SinR and an antibody Fv: reading an interface one mutation at a time

Arg42 of the HTH-type transcriptional regulator SinR, a bacterial DNA-binding protein, sits where both chains of an antibody Fv meet the target. Around it lies a strongly basic surface: Lys10, Arg13, Lys14, Arg16 and Lys17 line the helices, with Met1 and Val44 at the edge. Structures and outcomes alike are computed here, judged from predicted complexes and not measured.

Target, SinR: MSEFTLIVGKRIRKARKAKNLTLEELAERCGLHPAYIGQLERGVKNASLYTLEKIACALELSLTDLVGNSDIVTETAKTNIPADCRSIICTLPPQSHELVYELLKQIINLER

The starting heavy chain places acids against the basic helices: Asp31 pairs with Lys10, Asp33 with Arg13, Asp52 with Lys17, and Glu57 with Arg16 and Lys17. Tyr103 reaches Arg13 and Arg42. The light chain covers Met1 with Tyr50, Val44 with Val32, and Arg42 with Phe96. Antibody residues are numbered sequentially along each chain. Each round mutates the best design so far, called the parent.

Starting antibody, heavy then light: VH: QVQLQQPGAELVKPGASVKLSCKASGYLDDDDDIHWVKQRPGHGLEWIGEIDPDKGETNYNEKIQKKATLTADKSSSTAFMQLSSLTSEDSAVYYCARSNHGYTLDVWGAGTTVTVSS VL: DILLTQSPAILSVSPGERVSFSCRASQSINNVVHWYQQRTNGSPRLLIKYASTLVSGIPSRFSGSGSGTDFTLSINSVESEDIANYYCQQNYDLPFTFGSGTKLEIK

Here is the predicted structure of the unmutated complex.
């Protein structure tokens, strides 16, 4: 399981509980199965950005609130560059994600 | 570091109720949960349920849902499990355990031995 | 419910030997299995999370592997302090479930 999946799941659970919603109530709002949302909260399944957008909407949050990195912050170990990079990418608007992806592909090609 | 304190033993009569406590020392994150696990002699471990001690939200194993009631008192950092209508099948060691955001049970209490005898 | 089947019920080995514990899930649970040690009169202790991740503070002689339905806990050189029951557990779906356990004995 990726750390990102766990962080997103924690945010879903925190936001759902802040609104005093059960899994069943959130599932009804999202058009998803309650068991599936439970799995997302536990970080044991990945969700598409489309699915995360539906959950964010139901929680009255932006997609950035769920997947954005308010945690790129000072608690990231200086030796954890991959987590820092992911955190930075998560704070960017969606159109910037394609740019970063293309940049990473070029770096990979140079190292081949 | 979090530690979970449980009383060692409870002796109760059939048909009665008992309320087991699990006191957290140290700091629980506001997204940590307290889980309860039953272990009968000669049997394995059985998950009873979980409670969010900050918000009070519970999830139960549906096979045992009506036997146990989970509560928490945030001011004393204590989670409780009430077992009702006790029978000899309820004689067991009951553990409480903490999960972090990954839902692994990384901190366990020493367990409370409940003995149901006439 | 997801059934976790552990076999055998008892493993008996000599000190210093390698031992492996088997856990089989009734359906695919990806890598969402965790391993616990419970010594006599003790509480369970988390050893391995997510099939293969060693928990901080656990001796490196412990390792885990597997995905899908078949999972293995291994001790590469058994010590006398390893005498215990070993349980696998899944939190892929509710209710969370444990295997029936495997007891490790030292000859």
């Amino acid at each position: 399981m990726s750390e990102f999946t766990l962080i997103v799941g924690k945010r879903i659970r925190k936001a759902r509980k802040a609104k005093n919603l059960t899994l069943e109530e959130l599932a009804e709002r999202c058009g998803l199965h309650p068991a599936y949302i439970g799995q997302l909260e536990r970080g044991v399944k990945n969700a598409s950005l489309y699915t995360l957008e539906k959950i964010a909407c139901a929680l009255e949050l932006s997609l950035t609130d769920l997947v954005g990195n308010s945690d790129i912050v000072t608690e990231t170990a200086k030796t954890n560059i991959p987590a820092d990079c992911r955190s930075i990418i998560c704070t960017l608007p969606p159109q910037s994600h394609e740019l970063v992806y293309e940049l990473l592909k070029q770096i990979i090609n140079l190292e081949r | 570091q979090v530690q979970l304190q449980q009383p060692g033993a409870e002796l109760v009569k059939p048909g009665a109720s008992v309320k087991l406590s699990c006191k957290a020392s140290g700091y629980l994150d506001d997204d940590d949960d307290i889980h309860w696990v039953k272990q009968r002699p000669g049997h394995g471990l059985e998950w009873i349920g979980e409670i969010d001690p900050d918000k009070g939200e519970t999830n139960y194993n549906e096979k045992i849902q009506k036997k146990a009631t989970l509560t928490a008192d945030k001011s004393s950092s204590t989670a409780f499990m009430q077992l009702s209508s006790l029978t000899s099948e309820d004689s067991a060691v009951y553990y409480c355990a903490r999960s972090n955001h990954g839902y692994t049970l990384d901190v366990w209490g020493a367990g409370t031995t409940v003995t149901v005898s006439s | 419910d997801i059934l976790l089947t552990q076999s055998p019920a008892i493993l008996s080995v000599s000190p210093g030997e390698r031992v492996s514990f088997s856990c089989r899930a009734s359906q695919s649970i990806n890598n969402v299995v965790h391993w616990y040690q419970q010594r006599t009169n003790g509480s369970p202790r988390l050893l391995i999370k997510y099939a293969s991740t060693l928990v901080s503070g656990i001796p490196s002689r412990f390792s885990g592997s597997g995905s899908g339905t078949d999972f293995t806990l291994s001790i590469n050189s058994v010590e006398s302090e390893d005498i215990a029951n070993y349980y696998c557990q899944q939190n892929y779906d509710l209710p969370f479930t444990f295997g029936s356990g495997t007891k490790l004995e030292i000859k």

The first round combines heavy D52F, heavy Y103G and light D93Y. Note re this trio: it is predicted to weaken affinity for the target greatly, so the parent stays. In the parent, heavy Asp52 forms a salt bridge with Lys17, heavy Tyr103 hydrogen-bonds to Arg13 and packs against Arg13 and Arg42, and light Asp93 hydrogen-bonds to Gln39. The variant has no reliable modelled placement, so its new contacts cannot be read. Losing an acid and an aromatic ring from a basic surface probably hurts, but the three effects cannot be separated.

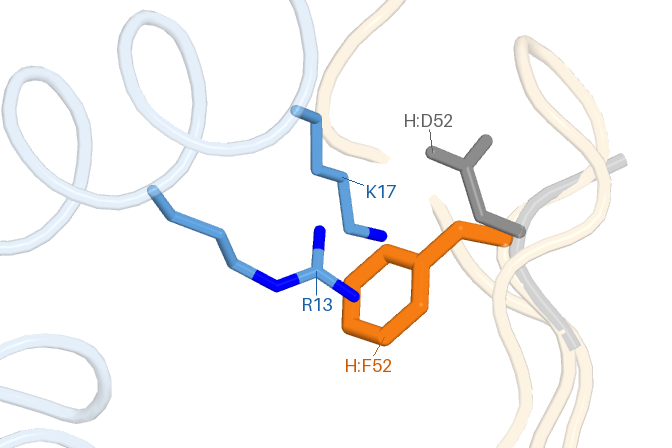
Heavy D52F near the target's Arg13 and Lys17, laid onto the parent's pose, with the old side chain gray, the new one orange and target residues blue. The close-ups each come from a single predicted structure, whose polar contacts are dashed; only those that persist from model to model count as bonds in the text.

The second round brings heavy E57L, heavy Y103R and light D93T. According to the prediction, this variant binds the target far worse than the parent, which is kept. Heavy Glu57 had been paired with Arg16 and Lys17, while heavy Tyr103 and light Asp93 held the contacts described above. Again the model settles on no dependable pose. The likely trouble is charge: one mutation removes a negative group from a basic surface, and another adds a positive one beside Arg13 and Arg42.

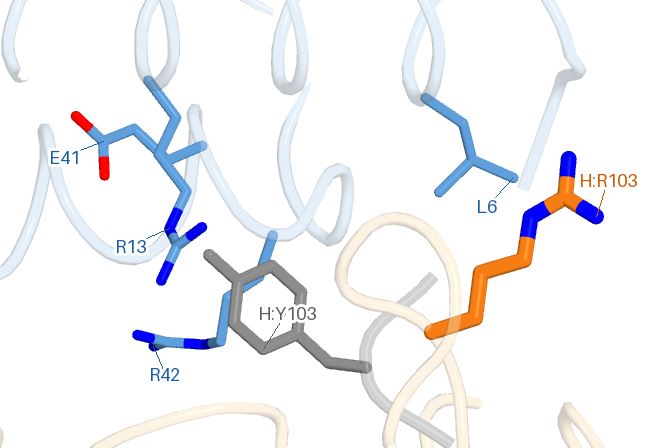
Heavy Y103R near the target's Leu6, Arg13, Glu41 and Arg42, laid onto the parent's pose.

The third round pairs heavy H101F with heavy Y103W. Introduced into the binder, the two give a predicted affinity that is improved, and the design becomes the new parent. Residue 101 had packed only against Lys10; as Phe it also covers Leu6 and Ile7. Trp103 gives up the hydrogen bond to Arg13 but still packs against Arg13 and Arg42. Elsewhere, heavy Asp31 gains a salt bridge with Lys14. Larger nonpolar, aromatic surface probably suits this patch, though the pair does not show which mutation matters more.

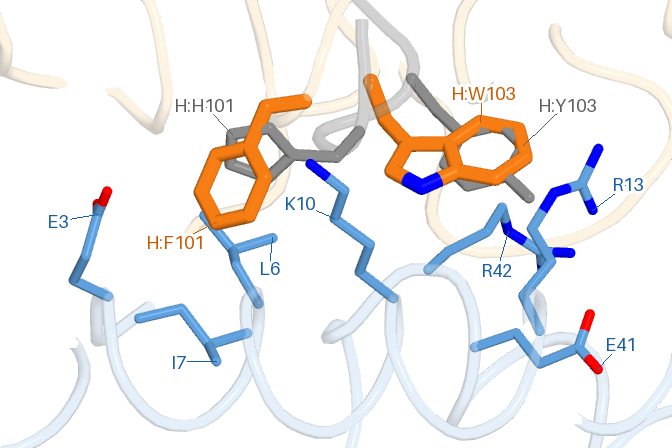
Heavy H101F and Y103W with the target's Glu3, Leu6, Ile7, Lys10, Arg13, Glu41 and Arg42.

The fourth round makes light Y50D and light F96S. Note re this pair: it is predicted to weaken affinity for the target severely, and the parent is unchanged. Light Tyr50 had packed on Met1, and light Phe96 on Arg42. No trustworthy pose emerges for the replacements. Both mutations trade a broad ring for a small polar side chain, which plausibly leaves too little surface to cover those residues.

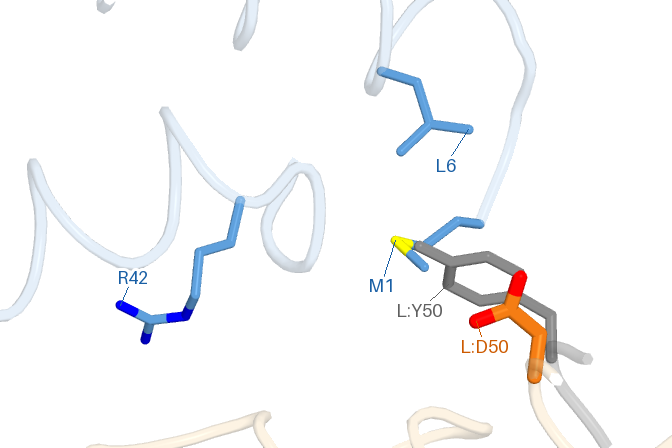
Light Y50D with the target's Met1, Leu6 and Arg42.

The fifth round combines heavy K55Y, heavy W103R and light Y92Q. According to the prediction, the variant binds the target much worse than the parent, so none of the three is carried forward. Heavy Lys55 had packed along Lys17, and heavy Trp103 against Arg13 and Arg42. Light Tyr92 had packed on Val44 and Lys45 while its backbone bonded to Gln39 and Arg42. The new arrangement is too uncertain to interpret. Arg103 would place positive charge near two arginines, a likely but unisolated part of the loss.

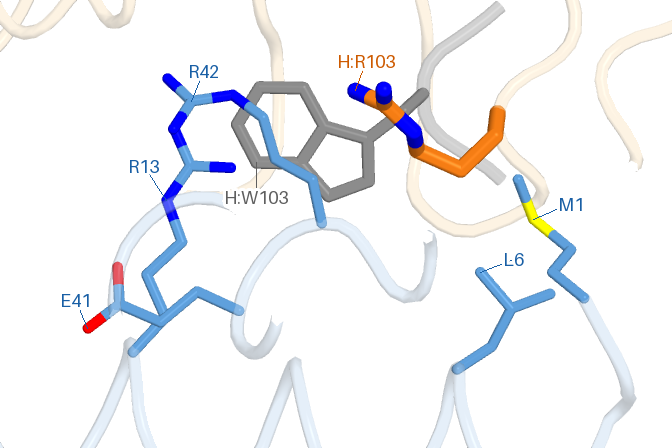
Heavy W103R with the target's Met1, Leu6, Arg13, Glu41 and Arg42.

The sixth round tests light F96D alone. Introduced into the binder, it gives a predicted affinity that is badly compromised, and Phe96 remains. That Phe packs on Arg42; the Asp variant has no pose firm enough to show what replaces the contact. An acid might be expected to attract Arg42, so the result suggests that the aromatic surface matters more here than an opposite charge.

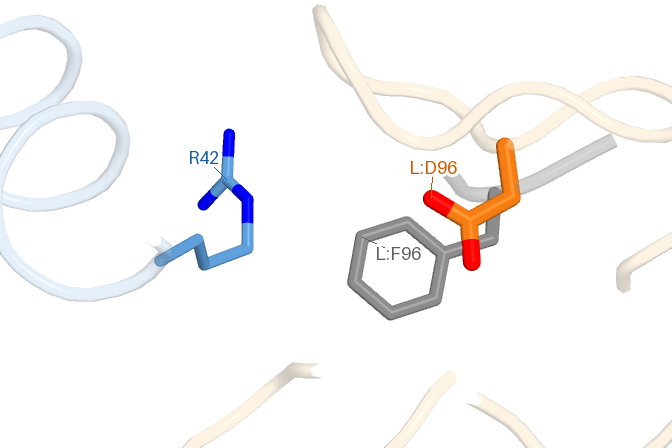
Light F96D beside the target's Arg42.

The seventh round joins heavy E57R to light Y50G. Note re these mutations: together they are predicted to weaken affinity for the target by a wide margin, leaving the parent in place. Heavy Glu57 pairs with Arg16 and Lys17, and light Tyr50 packs on Met1. Neither replacement can be placed with confidence. Arg57 would turn attraction into repulsion, while Gly50 has no side chain to cover Met1; either could contribute.

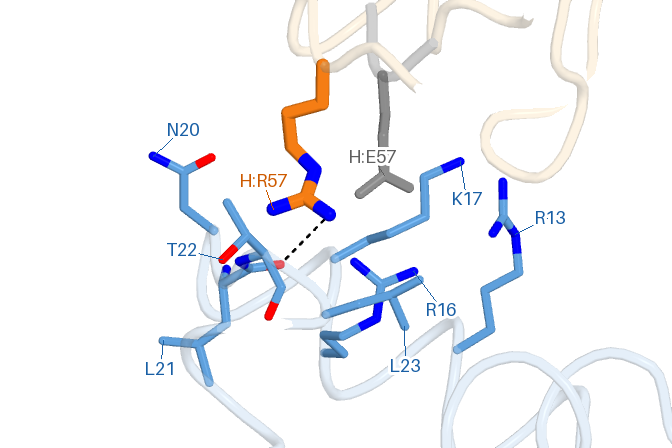
Heavy E57R with the target's Arg13, Arg16, Lys17, Asn20, Leu21, Thr22 and Leu23.

The eighth round makes heavy F101E, heavy G102I and light Y92Q. According to the prediction, the variant binds the target worse than the parent, which therefore stands. This time the pose is readable. Heavy Glu101 keeps only glancing contact with Leu6 and Lys10 and loses Ile7, whereas heavy Ile102 gains packing on Leu6. Light Gln92 keeps its backbone bond to Arg42 and its packing on Val44, but loses Gln39 and Lys45. The gain at 102 apparently does not make up for the aromatic surface lost at the other two positions.

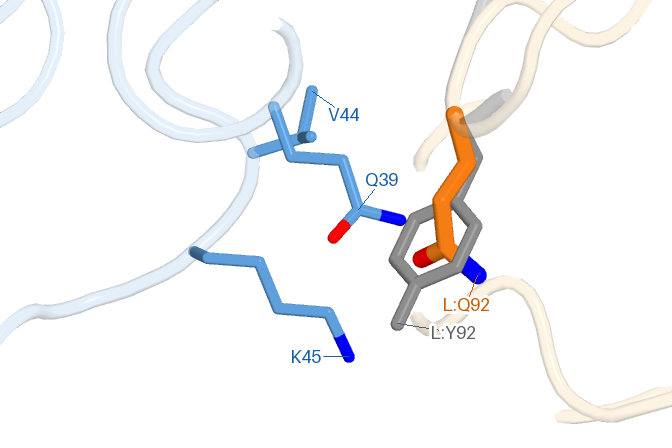
Light Y92Q with the target's Gln39, Val44 and Lys45.

The ninth round combines heavy D29F, light N30S and light V32T. Introduced into the binder, they give a predicted affinity that is heavily compromised, and the parent is retained. Heavy Asp29 had no steady contact with the target, light Asn30 only brushed Val44, and light Val32 packed on Val44. The variant's pose is unreliable. Thr32 is more polar than Val against a nonpolar neighbor, but the lost contacts do not account for so large a drop.

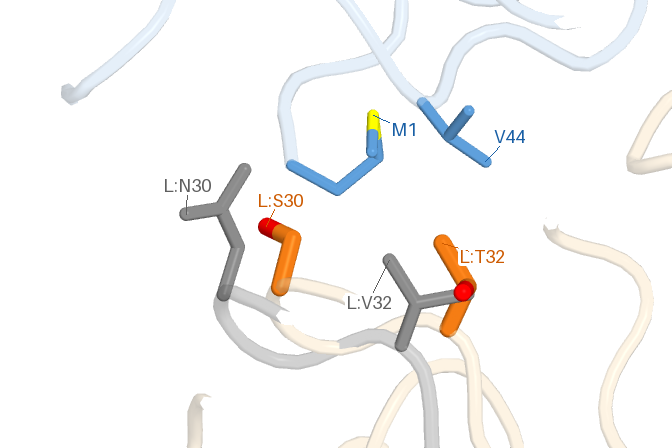
Light N30S and V32T with the target's Met1 and Val44.

The tenth round changes one residue, light N31D. Note re N31D: it is predicted to improve affinity for the target, and it enters the parent. Asn31 had made only slight contact with Met1. Asp31 packs on Met1, and its side chain hydrogen-bonds to that residue's backbone. Met1 begins the target chain, so the acid's negative charge may suit a positively charged amino terminus.

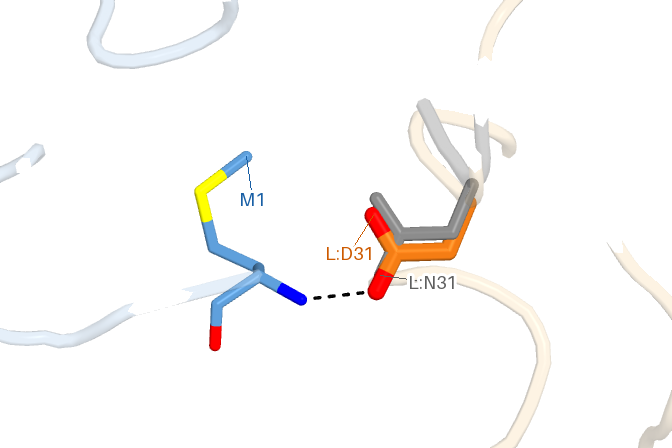
Light N31D beside the target's Met1.

The eleventh round tests heavy W103Y by itself. According to the prediction, this variant binds the target worse than the parent, so Trp103 stays. Tyr103 hydrogen-bonds to Arg13 and packs on Glu41 and Arg42, while Trp103 packs on Arg13 and Arg42 without that bond. Here the larger aromatic surface seems worth more than the extra hydrogen bond.

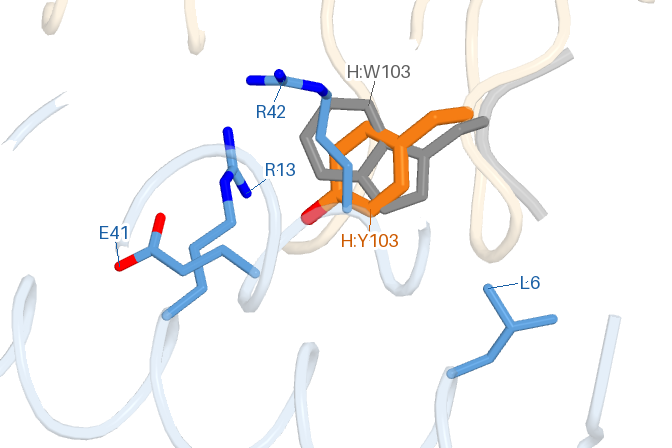
Heavy W103Y with the target's Leu6, Arg13, Glu41 and Arg42.

The twelfth round brings heavy D31T, heavy E57T and light F96H. Introduced into the binder, the trio gives a predicted affinity that is greatly reduced, and the parent continues unchanged. Heavy Asp31 had packed on Lys10 and paired with Lys14, heavy Glu57 had paired with Arg16 and Lys17, and light Phe96 had covered Arg42. No new contact can be assigned securely. Thr57 lacks the charge to pair with those basic residues, a probable contributor among three.

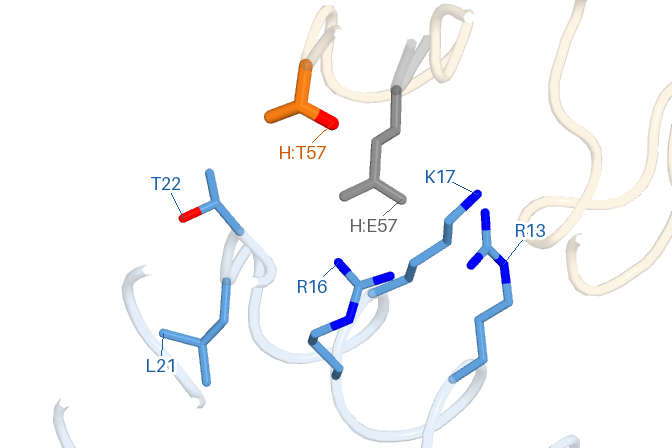
Heavy E57T with the target's Arg13, Arg16, Lys17, Leu21 and Thr22.

The thirteenth round combines heavy K55L, heavy E57R and light F96L. Note re this set: it is predicted to weaken affinity for the target very markedly, and the parent is kept. Heavy Lys55 had packed on Lys17, heavy Glu57 had bridged Arg16 and Lys17, and light Phe96 had packed on Arg42. The modelled pose is again unsafe to read. Putting Arg57 opposite like charges is a plausible problem, though the other mutations may share in it.

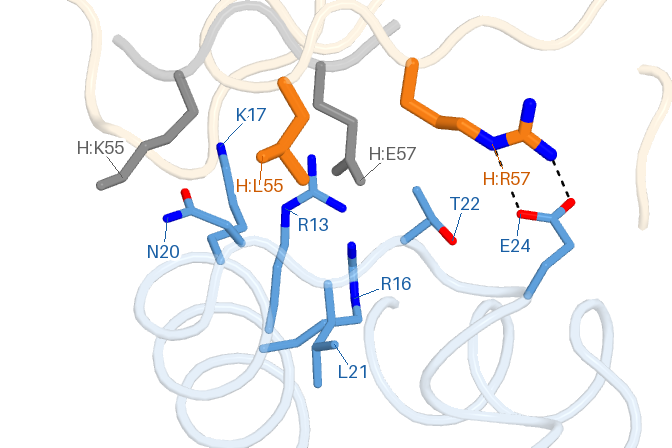
Heavy K55L and E57R with the target's Arg13, Arg16, Lys17, Asn20, Leu21, Thr22 and Glu24.

The fourteenth round makes heavy D31Y, light Y50F and light L94D. According to the prediction, the variant binds the target better than the parent, and it takes the parent's place. Heavy Asp31 gives up its salt bridge with Lys14 and its packing on Lys10; Tyr31 packs on Lys14 and Lys17 instead. Light Phe50 still covers Met1, and light Asp94 only grazes Ala35 and Arg42. Nearby, heavy Asp52 gains a salt bridge with Arg13 and the backbone of heavy Asp30 bonds to Lys17, while heavy Glu57 loses Lys17. The ring of Tyr31 may cover the long lysine side chains well, but the gain belongs to the three mutations together.

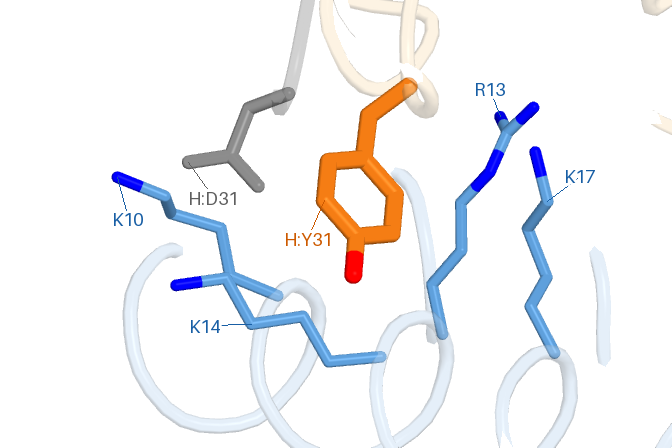
Heavy D31Y with the target's Lys10, Arg13, Lys14 and Lys17.

The fifteenth round tests heavy G102Y alone. Introduced into the binder, it gives a predicted affinity that is compromised, so Gly102 is kept. Gly102 had barely met Arg13 and Arg42. Tyr102 hydrogen-bonds to Glu3 and packs on Leu6, but the whole pose shifts: heavy Glu57 regains Lys17, while heavy Tyr31 moves from Lys14 and Lys17 to Lys10, and the backbone bond from heavy Asp30 is lost. The bulk of Tyr probably forces this rearrangement, whose new contacts do not repay the old ones.

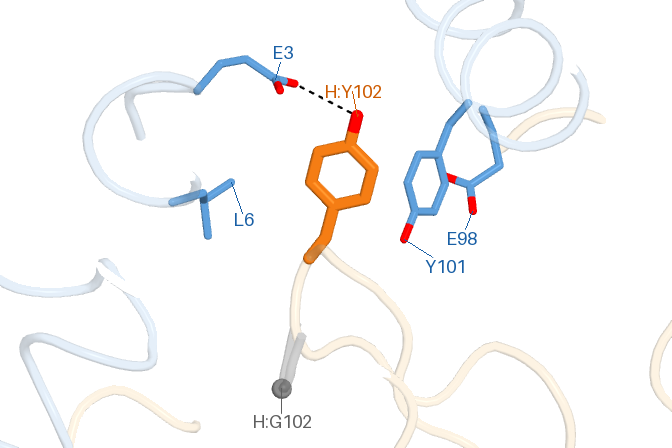
Heavy G102Y with the target's Glu3, Leu6, Glu98 and Tyr101, the old binder laid onto the new pose.

The overall best is the design from the fourteenth round, predicted to bind far better than the start. It carries heavy D31Y, H101F and Y103W, and light N31D, Y50F and L94D.

Final antibody, heavy then light: VH: QVQLQQPGAELVKPGASVKLSCKASGYLDDYDDIHWVKQRPGHGLEWIGEIDPDKGETNYNEKIQKKATLTADKSSSTAFMQLSSLTSEDSAVYYCARSNFGWTLDVWGAGTTVTVSS VL: DILLTQSPAILSVSPGERVSFSCRASQSINDVVHWYQQRTNGSPRLLIKFASTLVSGIPSRFSGSGSGTDFTLSINSVESEDIANYYCQQNYDDPFTFGSGTKLEIK

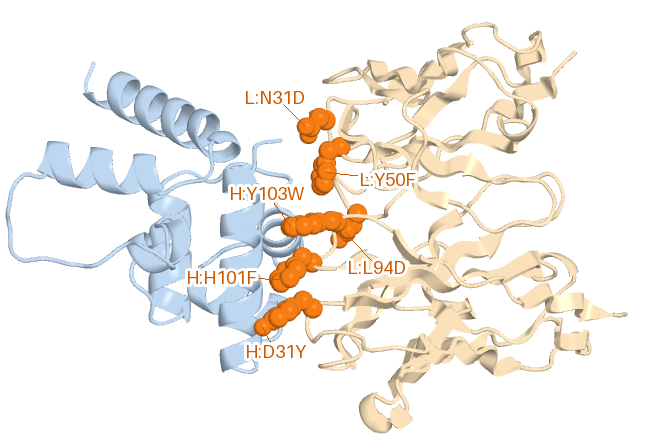
The whole final complex, target pale blue and binder pale orange, with the side chains that differ from the start as orange spheres.

What this target wants, as far as the predictions favor anything, is acids and aromatic rings, each in its place. On the heavy chain, Asp33, Asp52, Asp54 and Glu57 answer the basic helices. Position 57 looks best left acidic: Leu, Thr and Arg all appear in much weaker designs, though always alongside other mutations. Replacing Asp52 with Phe is likewise tested only in company. Acid is not needed everywhere, since Tyr31 sits in the best design.

Position 103 favors a large aromatic side chain. Trp over Tyr is the clearest lesson there, because that swap is tested alone; Gly and Arg occur only in poorer combinations. Phe101 covers Lys10 and its neighbors, and Gly102 is better left small than made Tyr.

On the light chain, Phe96 should stay over Arg42: Asp fails alone in the predictions, and Ser, His and Leu fare badly in combinations. Asp31 at Met1 is a well-isolated gain. An aromatic residue at 50 and Tyr92 also look worth keeping, with less certainty. Above all, the predictions advise against adding positive charge beside the basic helices or stripping the rings that cover Met1 and Arg42.